Antibody Fv variants against a Bacillaceae DUF1798 domain-containing protein

Target sequence (residues cited without a prefix): MKAKILENSEKLLYITDECVRRFENDSKKKEDVDFFHEVKPAFEDAMKVMSEWKRDVLAWRDEAKPKYLFPAQIDSAEENFEQLVLQSFYKDSKAIRFKNMKQSIDYTIETVMDRLEAHSSLQ

Starting Fv (heavy chain H: and light chain L:, each numbered sequentially): VH: QVQLVQSGAEVKKPGASVKVSCKASGYTFTDYDINWMRQAPGQGLEWMGWIDPKDGETTYADKFQGRVTFTLDTSISTAYMELSRLRSDDTAVYYCARPDPQEYGPPAYWGQGTLVTVSS VL: DVVMTQSPLSLPVTLGQPASISCRSSQSLSRSGGSIRLHWYLQKPGQSPQLLIYLGSIRASGVPDRFSGSGSGTDFTLKISRVEAEDVGVYYCMQDLDLLFTFGQGTKLEIK

Backbone model:
Amino acid sequence: MKAKILENSEKLLYITDECVRRFENDSKKKEDVDFFHEVKPAFEDAMKVMSEWKRDVLAWRDEAKPKYLFPAQIDSAEENFEQLVLQSFYKDSKAIRFKNMKQSIDYTIETVMDRLEAHSSLQ
Amino acid sequence: QVQLVQSGAEVKKPGASVKVSCKASGYTFTDYDINWMRQAPGQGLEWMGWIDPKDGETTYADKFQGRVTFTLDTSISTAYMELSRLRSDDTAVYYCARPDPQEYGPPAYWGQGTLVTVSS
Amino acid sequence: DVVMTQSPLSLPVTLGQPASISCRSSQSLSRSGGSIRLHWYLQKPGQSPQLLIYLGSIRASGVPDRFSGSGSGTDFTLKISRVEAEDVGVYYCMQDLDLLFTFGQGTKLEIK
């Protein structure tokens, strides 16, 4: 469980980096976006990793009771990640909000990774 | 609306104990840790520790270890901070606070503060 | 413990002028994934502290855009582009690197 959470955490951090690169370099006006061939496959692949990560993190949290890690924080990270992936395909005049959202998601992922490391070191 | 409402001001003598309450409303009490801070008159903020309402596990700042105890009553959504063997330099406003999931780990919702005065 | 050091400790400012507050940590608050474990609070006279900036640069809800945070590693700055009367109070930086939160000493902003 912990090794899988760590593996998926690293995948999620990679995906958030890719979302920033896509937003900055490849985003398009809504009418020019190929939803079914670009957005949908990327979104489904990304959300499969996030859903698996969230399931495993919440299960691990209930069992290991890591300090200062809240279910609402994990839920919020999933919600923001969903929006980050979708918005990365579309031009948006609110680029600062996109990057802030990425940093907030990464904060939660990194917090989970820190708790996994601390828990392993103390066992 | 998230609210943290604290008990009223207290006056104590050196050597006594004080117990400050923090009643939460507007959210599921067991979903968020409660932090405790204090602020001596004219001084800065000082973090005292936090308590996990899921299981009552605590973390105390080193300075307060051995004198402070955090407890809960989940049936009334209330957290407590008890400080023992009070000294005059424990005179301060004591705050409870919890984080916001959208603004992540830092305490975002603060109680109104409770003045504890320790004087002989 | 991570030590947080603010400067200046007292900051008299003329209305409408910019203000800048420095915070230095004894350890890096920058994570490899890009998050910054540094936050700013404002405590207005007679009030509880309010979260102003989180993760180094993100304004909390309702905070005017004249407030900005920047920095990385061990050096951080809070800026107010044009000081208003309502900005009077004490500003604190706070770190959350290792669950043992620490505040800076505070910077008291006053109108000259």
């Amino acid at each position: 469980m912990k090794a899988k959470i760590l593996e998926n955490s690293e995948k999620l951090l990679y995906i958030t980096d890719e979302c920033v690169r896509r937003f900055e370099n490849d985003s398009k006006k809504k009418e020019d976006v190929d939803f079914f061939h670009e957005v949908k496959p990327a979104f489904e692949d990304a959300m499969k990793v996030m859903s698996e990560w969230k399931r495993d993190v919440l299960a691990w949290r209930d069992e290991a009771k890591p300090k200062y890690l809240f279910p609402a924080q994990i839920d919020s990270a999933e919600e923001n990640f969903e929006q980050l992936v979708l918005q990365s395909f579309y031009k948006d005049s609110k680029a600062i909000r996109f990057k802030n959202m990425k940093q907030s998601i990464d904060y939660t992922i990194e917090t989970v990774m820190d708790r996994l490391e601390a828990h392993s070191s103390l066992q | 609306q998230v609210q943290l409402v604290q008990s009223g001001a207290e006056v104590k003598k050196p050597g006594a104990s004080v117990k400050v309450s923090c009643k939460a409303s507007g959210y599921t009490f067991t979903d968020y840790d409660i932090n405790w801070m204090r602020q001596a008159p004219g001084q800065g903020l000082e973090w005292m520790g936090w308590i996990d309402p899921k299981d009552g596990e605590t973390t105390y700042a080193d300075k307060f270890q051995g004198r402070v105890t955090f407890t809960l009553d989940t049936s009334i959504s209330t957290a407590y901070m008890e400080l023992s063997r009070l000294r005059s330099d424990d005179t301060a406003v004591y705050y409870c606070a919890r984080p916001d999931p959208q603004e992540y780990g830092p305490p975002a919702y603060w109680g109104q503060g409770t003045l504890v005065t320790v004087s002989s | 413990d991570v030590v947080m050091t603010q400067s200046p400790l007292s900051l008299p400012v003329t209305l409408g002028q910019p203000a800048s507050i420095s915070c230095r940590s004894s350890q890096s608050l920058s994570r490899s994934g890009g998050s910054i474990r540094l936050h700013w609070y404002l405590q207005k006279p007679g009030q509880s502290p309010q979260l102003l900036i989180y993760l180094g640069s993100i304004r909390a809800s309702g905070v005017p855009d004249r407030f900005s945070g920047s920095g990385s590693g061990t050096d951080f700055t809070l800026k107010i582009s044009r000081v208003e009367a309502e900005d009077v109070g004490v500003y604190y930086c706070m770190q959350d690197l290792d669950l043992l939160f620490t505040f800076g000493q505070g910077t008291k902003l006053e109108i000259k």

All structures are computed, and changes in binding reflect a model's assessment of each interface rather than measurements.

Variant 1. L:R37L/L:D96V replaces two polar residues that lie against Tyr107. L:Arg37 also hydrogen-bonds to Thr111 and forms a salt bridge with Asp114, while L:Asp96 hydrogen-bonds to Tyr107. Predicted affinity decreases, and the starting design remains the current lead. The variant cannot be placed reliably on the target, perhaps because neither aliphatic side chain can replace those polar bonds.

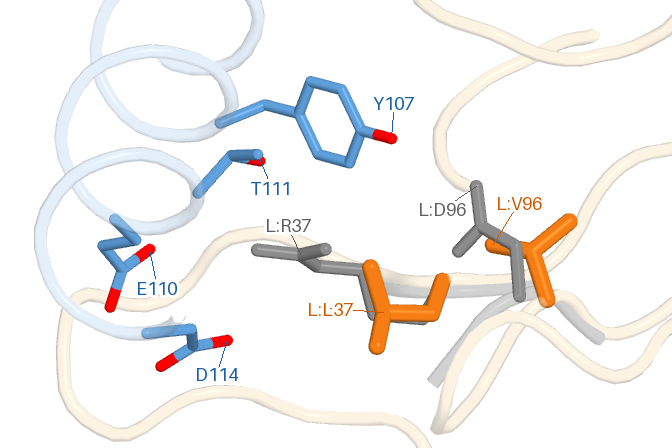
L:R37L/L:D96V near Tyr107, Glu110, Thr111 and Asp114, with old side chains gray, new ones orange and target residues blue. Only one of the repeated predictions is pictured each time, with dashes for its possible hydrogen bonds; the text goes by what most predictions agree on, which may be fewer bonds.

Variant 2. H:N35M/H:D55Q alters an asparagine hydrogen-bonded to Tyr68 and an aspartate that grazes Lys65. Predicted affinity is essentially unchanged, so neither change is kept. H:Met35 rests against Tyr68 without the hydrogen bond, and H:Gln55 meets Lys65 more fully. The added packing may offset the lost bond.

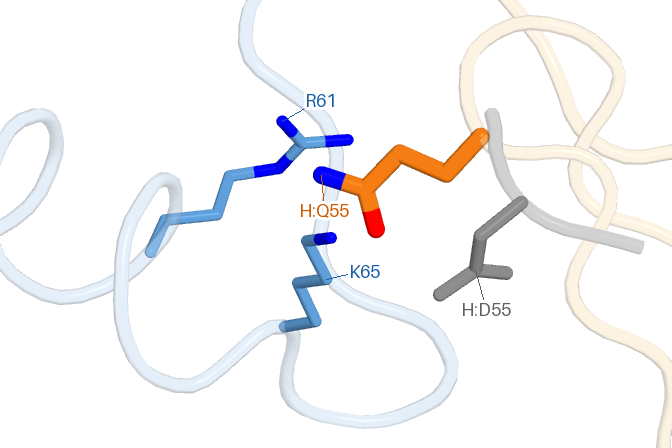
H:D55Q with target Arg61 and Lys65.

Variant 3. In H:D33W/H:W50E, both original residues contact Tyr68, and H:Asp33 also touches Phe70. The pair lowers predicted affinity and is dropped. No dependable model of the complex results, but adding bulk beside these target rings while exchanging an aromatic partner for a charge plausibly spoils the fit.

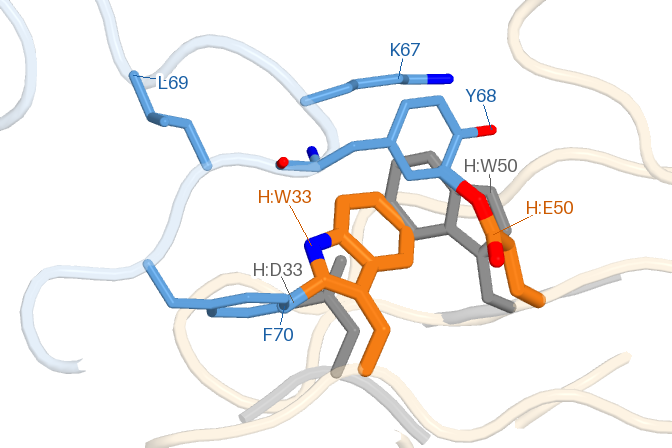
H:D33W/H:W50E with target Lys67, Tyr68, Leu69 and Phe70.

Variant 4. H:D55W/H:Q102E changes the aspartate at the edge of Lys65 and a glutamine hydrogen-bonded to Ser76. Predicted affinity increases, and this variant becomes the current lead. H:Trp55 lies against Lys65, whereas H:Glu102 only brushes Ser76. A broad indole ring suits the hydrocarbon stretch of a lysine and may explain the gain, although the two changes are not tested separately.

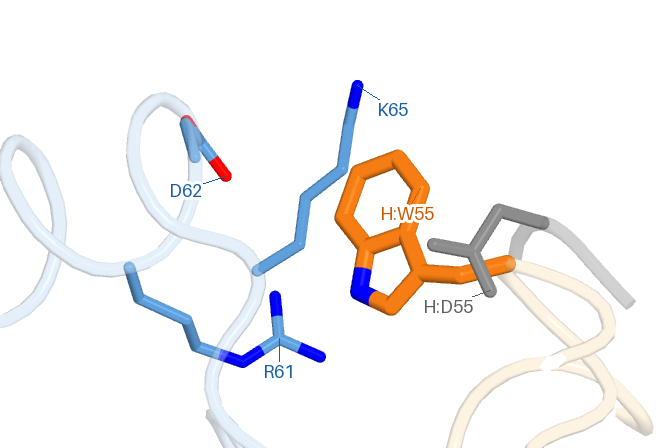
H:D55W with target Arg61, Asp62 and Lys65.

Variant 5. H:K54H/L:F101L replaces a lysine near the similarly charged Arg61 and a phenylalanine that contacts Tyr68. Predicted affinity falls, and the current lead stands. H:His54 skims Arg61, and L:Leu101 has no lasting contact. Nearby contacts rearrange: H:Asp52 reaches Phe70 as H:Pro99 leaves it, and H:Asn35 loses its bond to Tyr68. A looser hold on Tyr68 may outweigh any relief of repulsion.

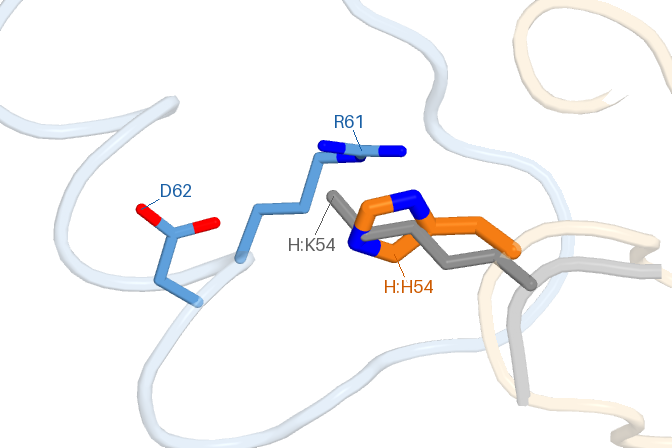
H:K54H with target Arg61 and Asp62.

Variant 6. H:W50Y/L:D96E shrinks the ring touching Lys67 and Tyr68 and lengthens the acid bonded to Tyr107. With an increase in predicted affinity, both changes enter the current lead. H:Tyr50 contacts Tyr68, and L:Glu96 preserves the packing and hydrogen bond with Tyr107. Elsewhere, H:Trp55 reaches Arg61 and the H:Gly105 backbone bonds to Tyr107, suggesting that these conservative changes let neighboring loops settle closer.

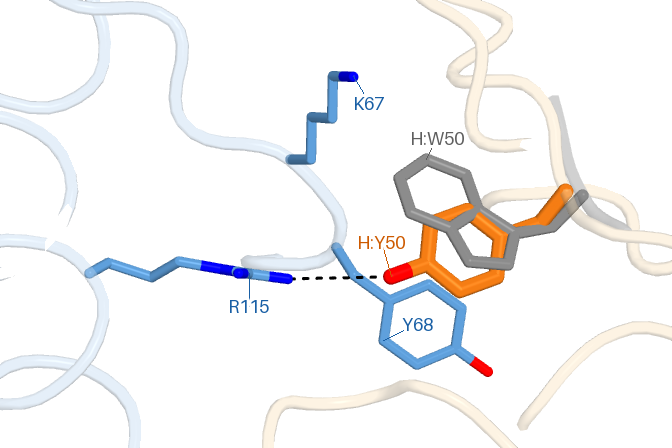
H:W50Y with target Lys67, Tyr68 and Arg115.

Variant 7. H:Y50W/H:K54S returns the tyrosine beside Tyr68 to tryptophan and removes the lysine near Arg61. Predicted affinity decreases, and the pair is discarded. H:Trp50 contacts Lys67 and Tyr68, H:Ser54 makes no consistent contact, and the bond from H:Gly105 to Tyr107 disappears. The larger ring may hinder close seating, though losing the lysine could also matter.

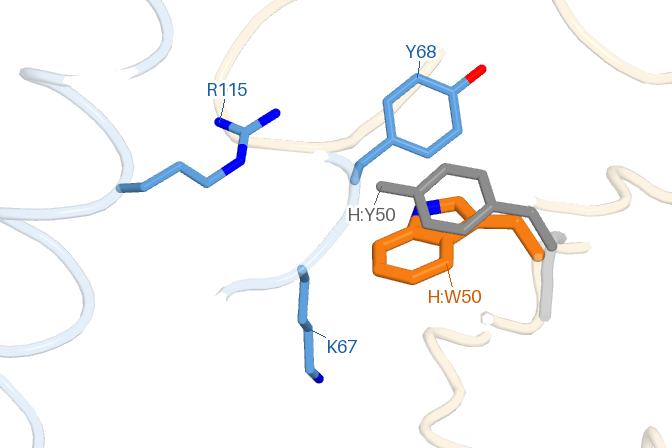
H:Y50W with target Lys67, Tyr68 and Arg115.

Variant 8. L:I36Y/L:L99I alters an isoleucine whose backbone bonds to Gln103 and a leucine lying against Tyr68 and Arg115. The variant has lower predicted affinity and is not retained. Both positions keep their partners, and H:Tyr32 gains contact with Phe70, so the contacts do not explain the decrease.

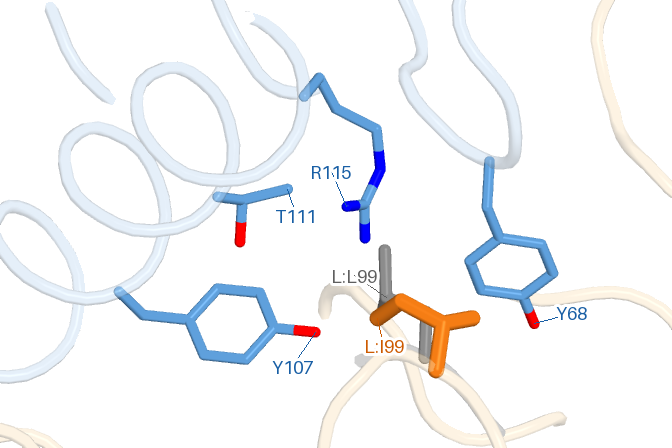
L:L99I with target Tyr68, Tyr107, Thr111 and Arg115.

Variant 9. H:Y50F/H:D52G removes the hydroxyl from the ring against Tyr68, along with an aspartate side chain that just reaches Pro66. Predicted affinity rises, making this the current lead. H:Phe50 contacts both Lys67 and Tyr68, L:Leu99 also meets Lys67, and H:Gly52 has no stable partner. Shedding two polar groups may make this patch easier to bury, but their separate contributions are unknown.

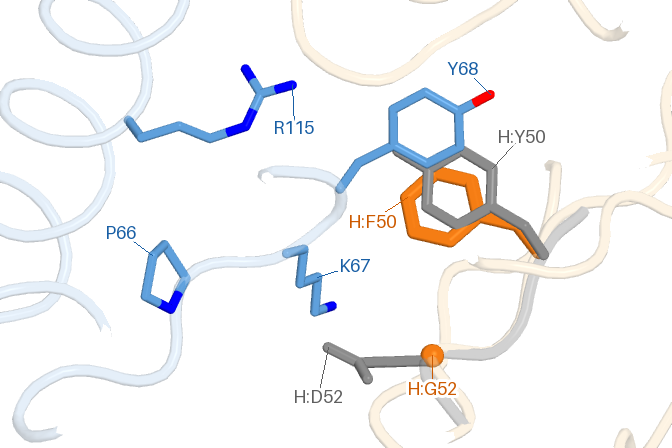
H:Y50F/H:D52G with target Pro66, Lys67, Tyr68 and Arg115.

Variant 10. H:E103G/L:D98Q replaces two acidic residues, neither in sustained contact with the target. Predicted affinity stays about level, and the current lead is kept. H:Gly103 lightly touches Gln73, Ser76, Tyr107 and Thr108, while L:Gln98 remains unengaged. These small gains may be balanced by H:Pro101 leaving Ala72 and H:Tyr104 losing its hydrogen bond to Asn80.

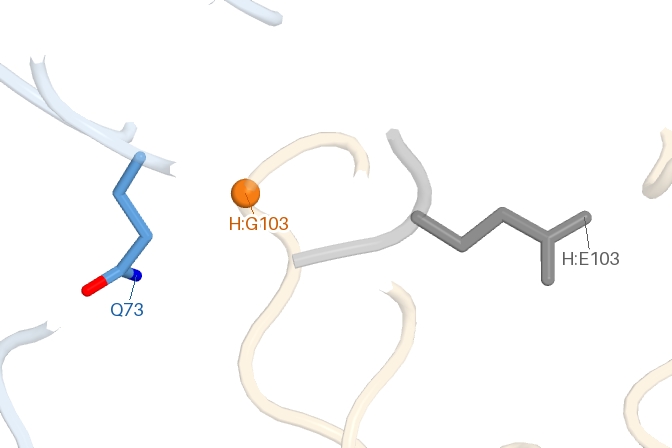
H:E103G with target Gln73, the old binder superimposed on the new pose.

Variant 11. H:F50Y/H:P101H changes the ring against Lys67 and Tyr68 and the proline resting on Ala72. Predicted affinity decreases sharply, and neither change is kept. H:Tyr50 retains both partners, but H:His101 finds none. Also lost are the H:Pro99 contact with Phe70 and the bonds from H:Tyr104 to Asn80 and L:Gly33 to Lys102. Proline's rigidity may support the shape of CDR-H3, although the restored hydroxyl could share responsibility.

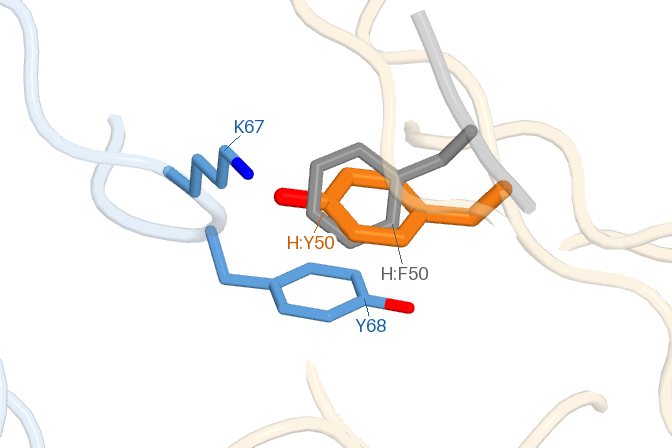
H:F50Y with target Lys67 and Tyr68.

Variant 12. H:T59G/L:F101P replaces a threonine hydrogen-bonded to Lys67 and the light-chain ring against Tyr68. A large drop in predicted affinity leaves the current lead in place. H:Gly59 scarcely reaches Lys67, and L:Pro101 holds no regular contact. The likely cost is weakening the grip on one target loop from both chains at once.

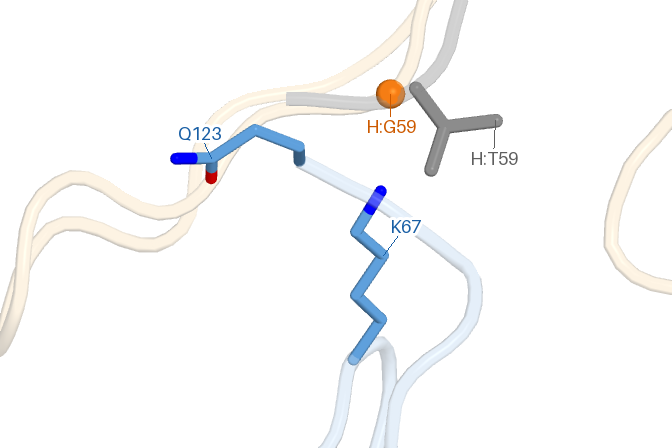
H:T59G with target Lys67 and Gln123.

Variant 13. H:D33P/H:F50V alters the aspartate against Tyr68 and Phe70 and the phenylalanine against Lys67 and Tyr68. Predicted affinity declines, so the variant is set aside. H:Pro33 keeps both contacts, H:Val50 reaches only Tyr68, and H:Lys54 gains a salt bridge with Asp62. Valine may be too small to replace the ring, and proline may strain CDR-H1.

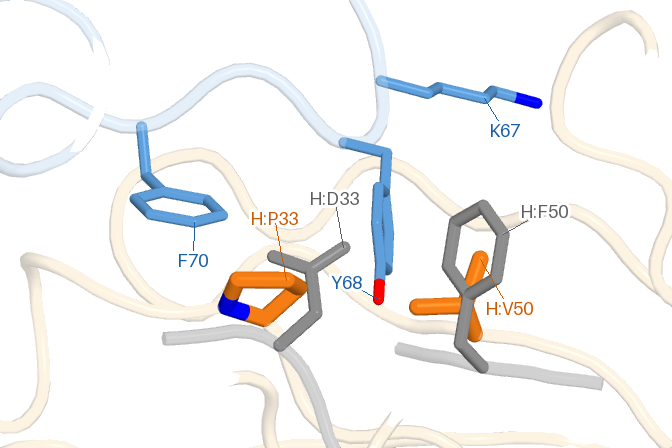
H:D33P/H:F50V with target Lys67, Tyr68 and Phe70.

Variant 14. H:D31M/H:T58Q changes an aspartate in marginal contact with Phe70 and a threonine whose backbone bonds to Lys67. There is little change in predicted affinity, and the pair is not adopted. H:Met31 only skims Phe70, Pro71 and Ala72, and H:Gln58 keeps the backbone bond. Neither side chain appears to contribute much to the interface.

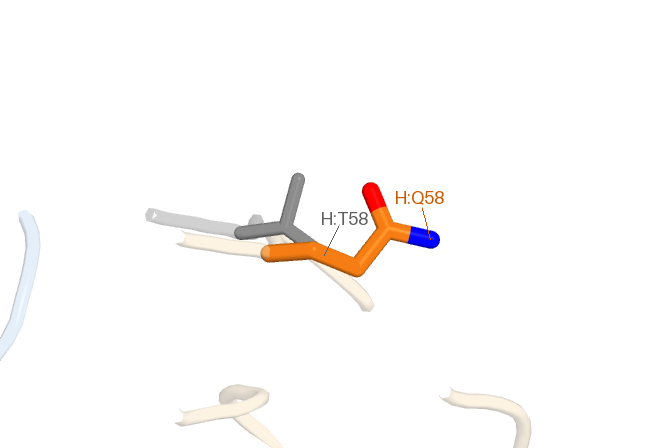
H:T58Q, with no target residue near enough to be drawn.

Variant 15. L:R37P/L:L55V replaces two residues lying against Tyr107. L:Arg37 also bonds to Thr111 and the Tyr107 backbone, while L:Leu55 engages Gln103 through packing and a backbone bond. Predicted affinity holds roughly steady, and the current lead stays. L:Val55 still contacts Tyr107 and L:Pro37 grazes it, but CDR-L1 backbone bonds to Lys102, Gln103 and Glu110 are lost. L:Arg31 takes over the contacts with Tyr107 and Thr111, which probably compensates.

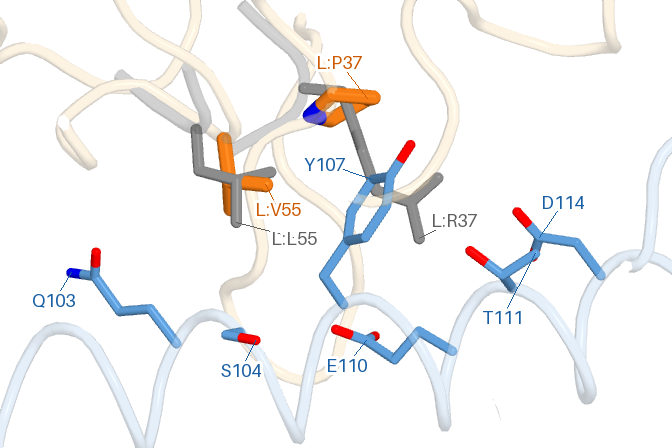
L:R37P/L:L55V with target Gln103, Tyr107, Glu110, Thr111 and Asp114.

Variant 16. L:I36H/L:I58L changes one isoleucine bonded through its backbone to Gln103 and another resting on Asn100. Together they decrease predicted affinity and are dropped. L:His36 and L:Leu58 make the same contacts as their predecessors, leaving the cause unclear.

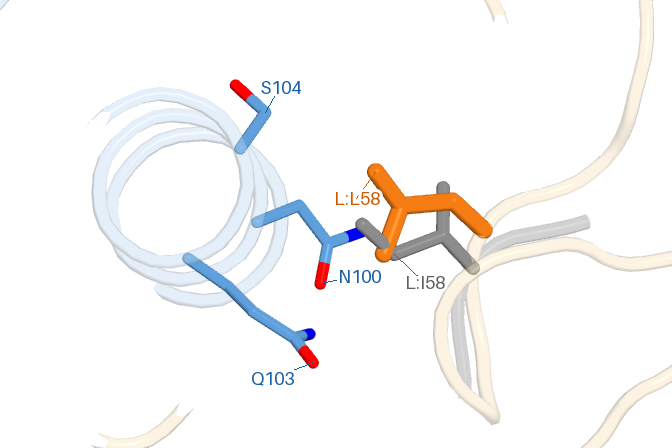
L:I58L with target Asn100, Gln103 and Ser104.

Variant 17. L:R31E/L:I58L reverses the charge of an arginine that touches Glu110 and forms a salt bridge with Asp114, and again changes the isoleucine on Asn100. Predicted affinity falls steeply, and the current lead is retained. L:Leu58 still meets Asn100, but L:Glu31 now sits by both target acids. Bonds from L:Gly34 to Glu110, L:Ile36 to Gln103 and L:Arg37 to Tyr107 disappear, although L:Arg37 pairs with Asp114. Since variant 16 shares L:I58L and loses less, charge repulsion is a likely contributor.

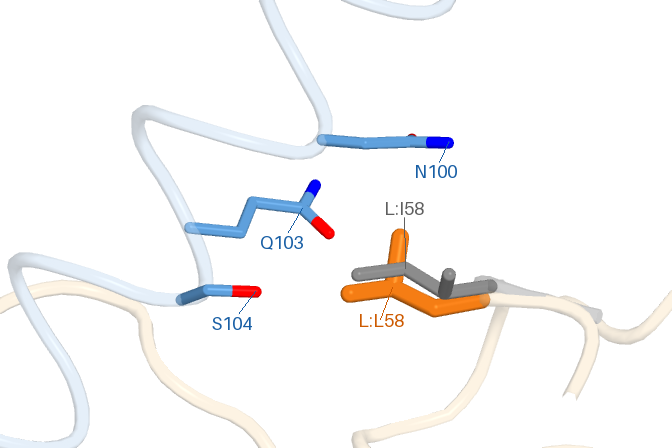
L:I58L beside target Asn100, Gln103 and Ser104.

The best design overall is variant 9, which carries H:W50F/H:D52G/H:D55W/H:Q102E/L:D96E. Its predicted affinity is far higher than that of the starting Fv, and its interface is modelled with confidence.

Final sequence: VH: QVQLVQSGAEVKKPGASVKVSCKASGYTFTDYDINWMRQAPGQGLEWMGFIGPKWGETTYADKFQGRVTFTLDTSISTAYMELSRLRSDDTAVYYCARPDPEEYGPPAYWGQGTLVTVSS VL: DVVMTQSPLSLPVTLGQPASISCRSSQSLSRSGGSIRLHWYLQKPGQSPQLLIYLGSIRASGVPDRFSGSGSGTDFTLKISRVEAEDVGVYYCMQELDLLFTFGQGTKLEIK

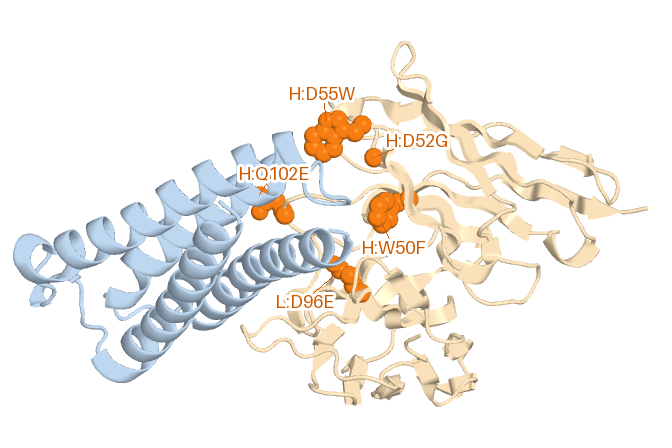
The whole final complex, with the target pale blue, the binder pale orange and side chains that differ from the start as orange spheres.

The predictions favor a binder that surrounds both Tyr68 in the target's loop and Tyr107 on its helix. At the loop, they favor a single aromatic ring at H:50, with L:Phe101 and L:Leu99 alongside and hydrogen bonds from H:Asn35 and H:Thr59, though the asparagine appears replaceable. The best design adds glycine at H:52 and a broad tryptophan at H:55 against Arg61 and Lys65. In CDR-H3, it keeps rigid H:Pro101 on Ala72, polar H:Glu102 at Ser76 and aromatic H:Tyr104 spanning Asn80 and Tyr107.

Along the helix, the predictions favor an acid at L:96 to bond with Tyr107, and arginine in CDR-L1 facing Glu110, Thr111 and Asp114. L:Arg31 appears able to cover for L:Arg37.

They disfavor an acid at L:31, non-aromatic residues at H:50 or L:101, and loss of H:Pro101 or H:Thr59. Variants altering H:Asp33, H:Lys54, L:Ile36 or L:Ile58 also lose predicted affinity. Because every variant pairs two changes, each single-position preference remains an inference.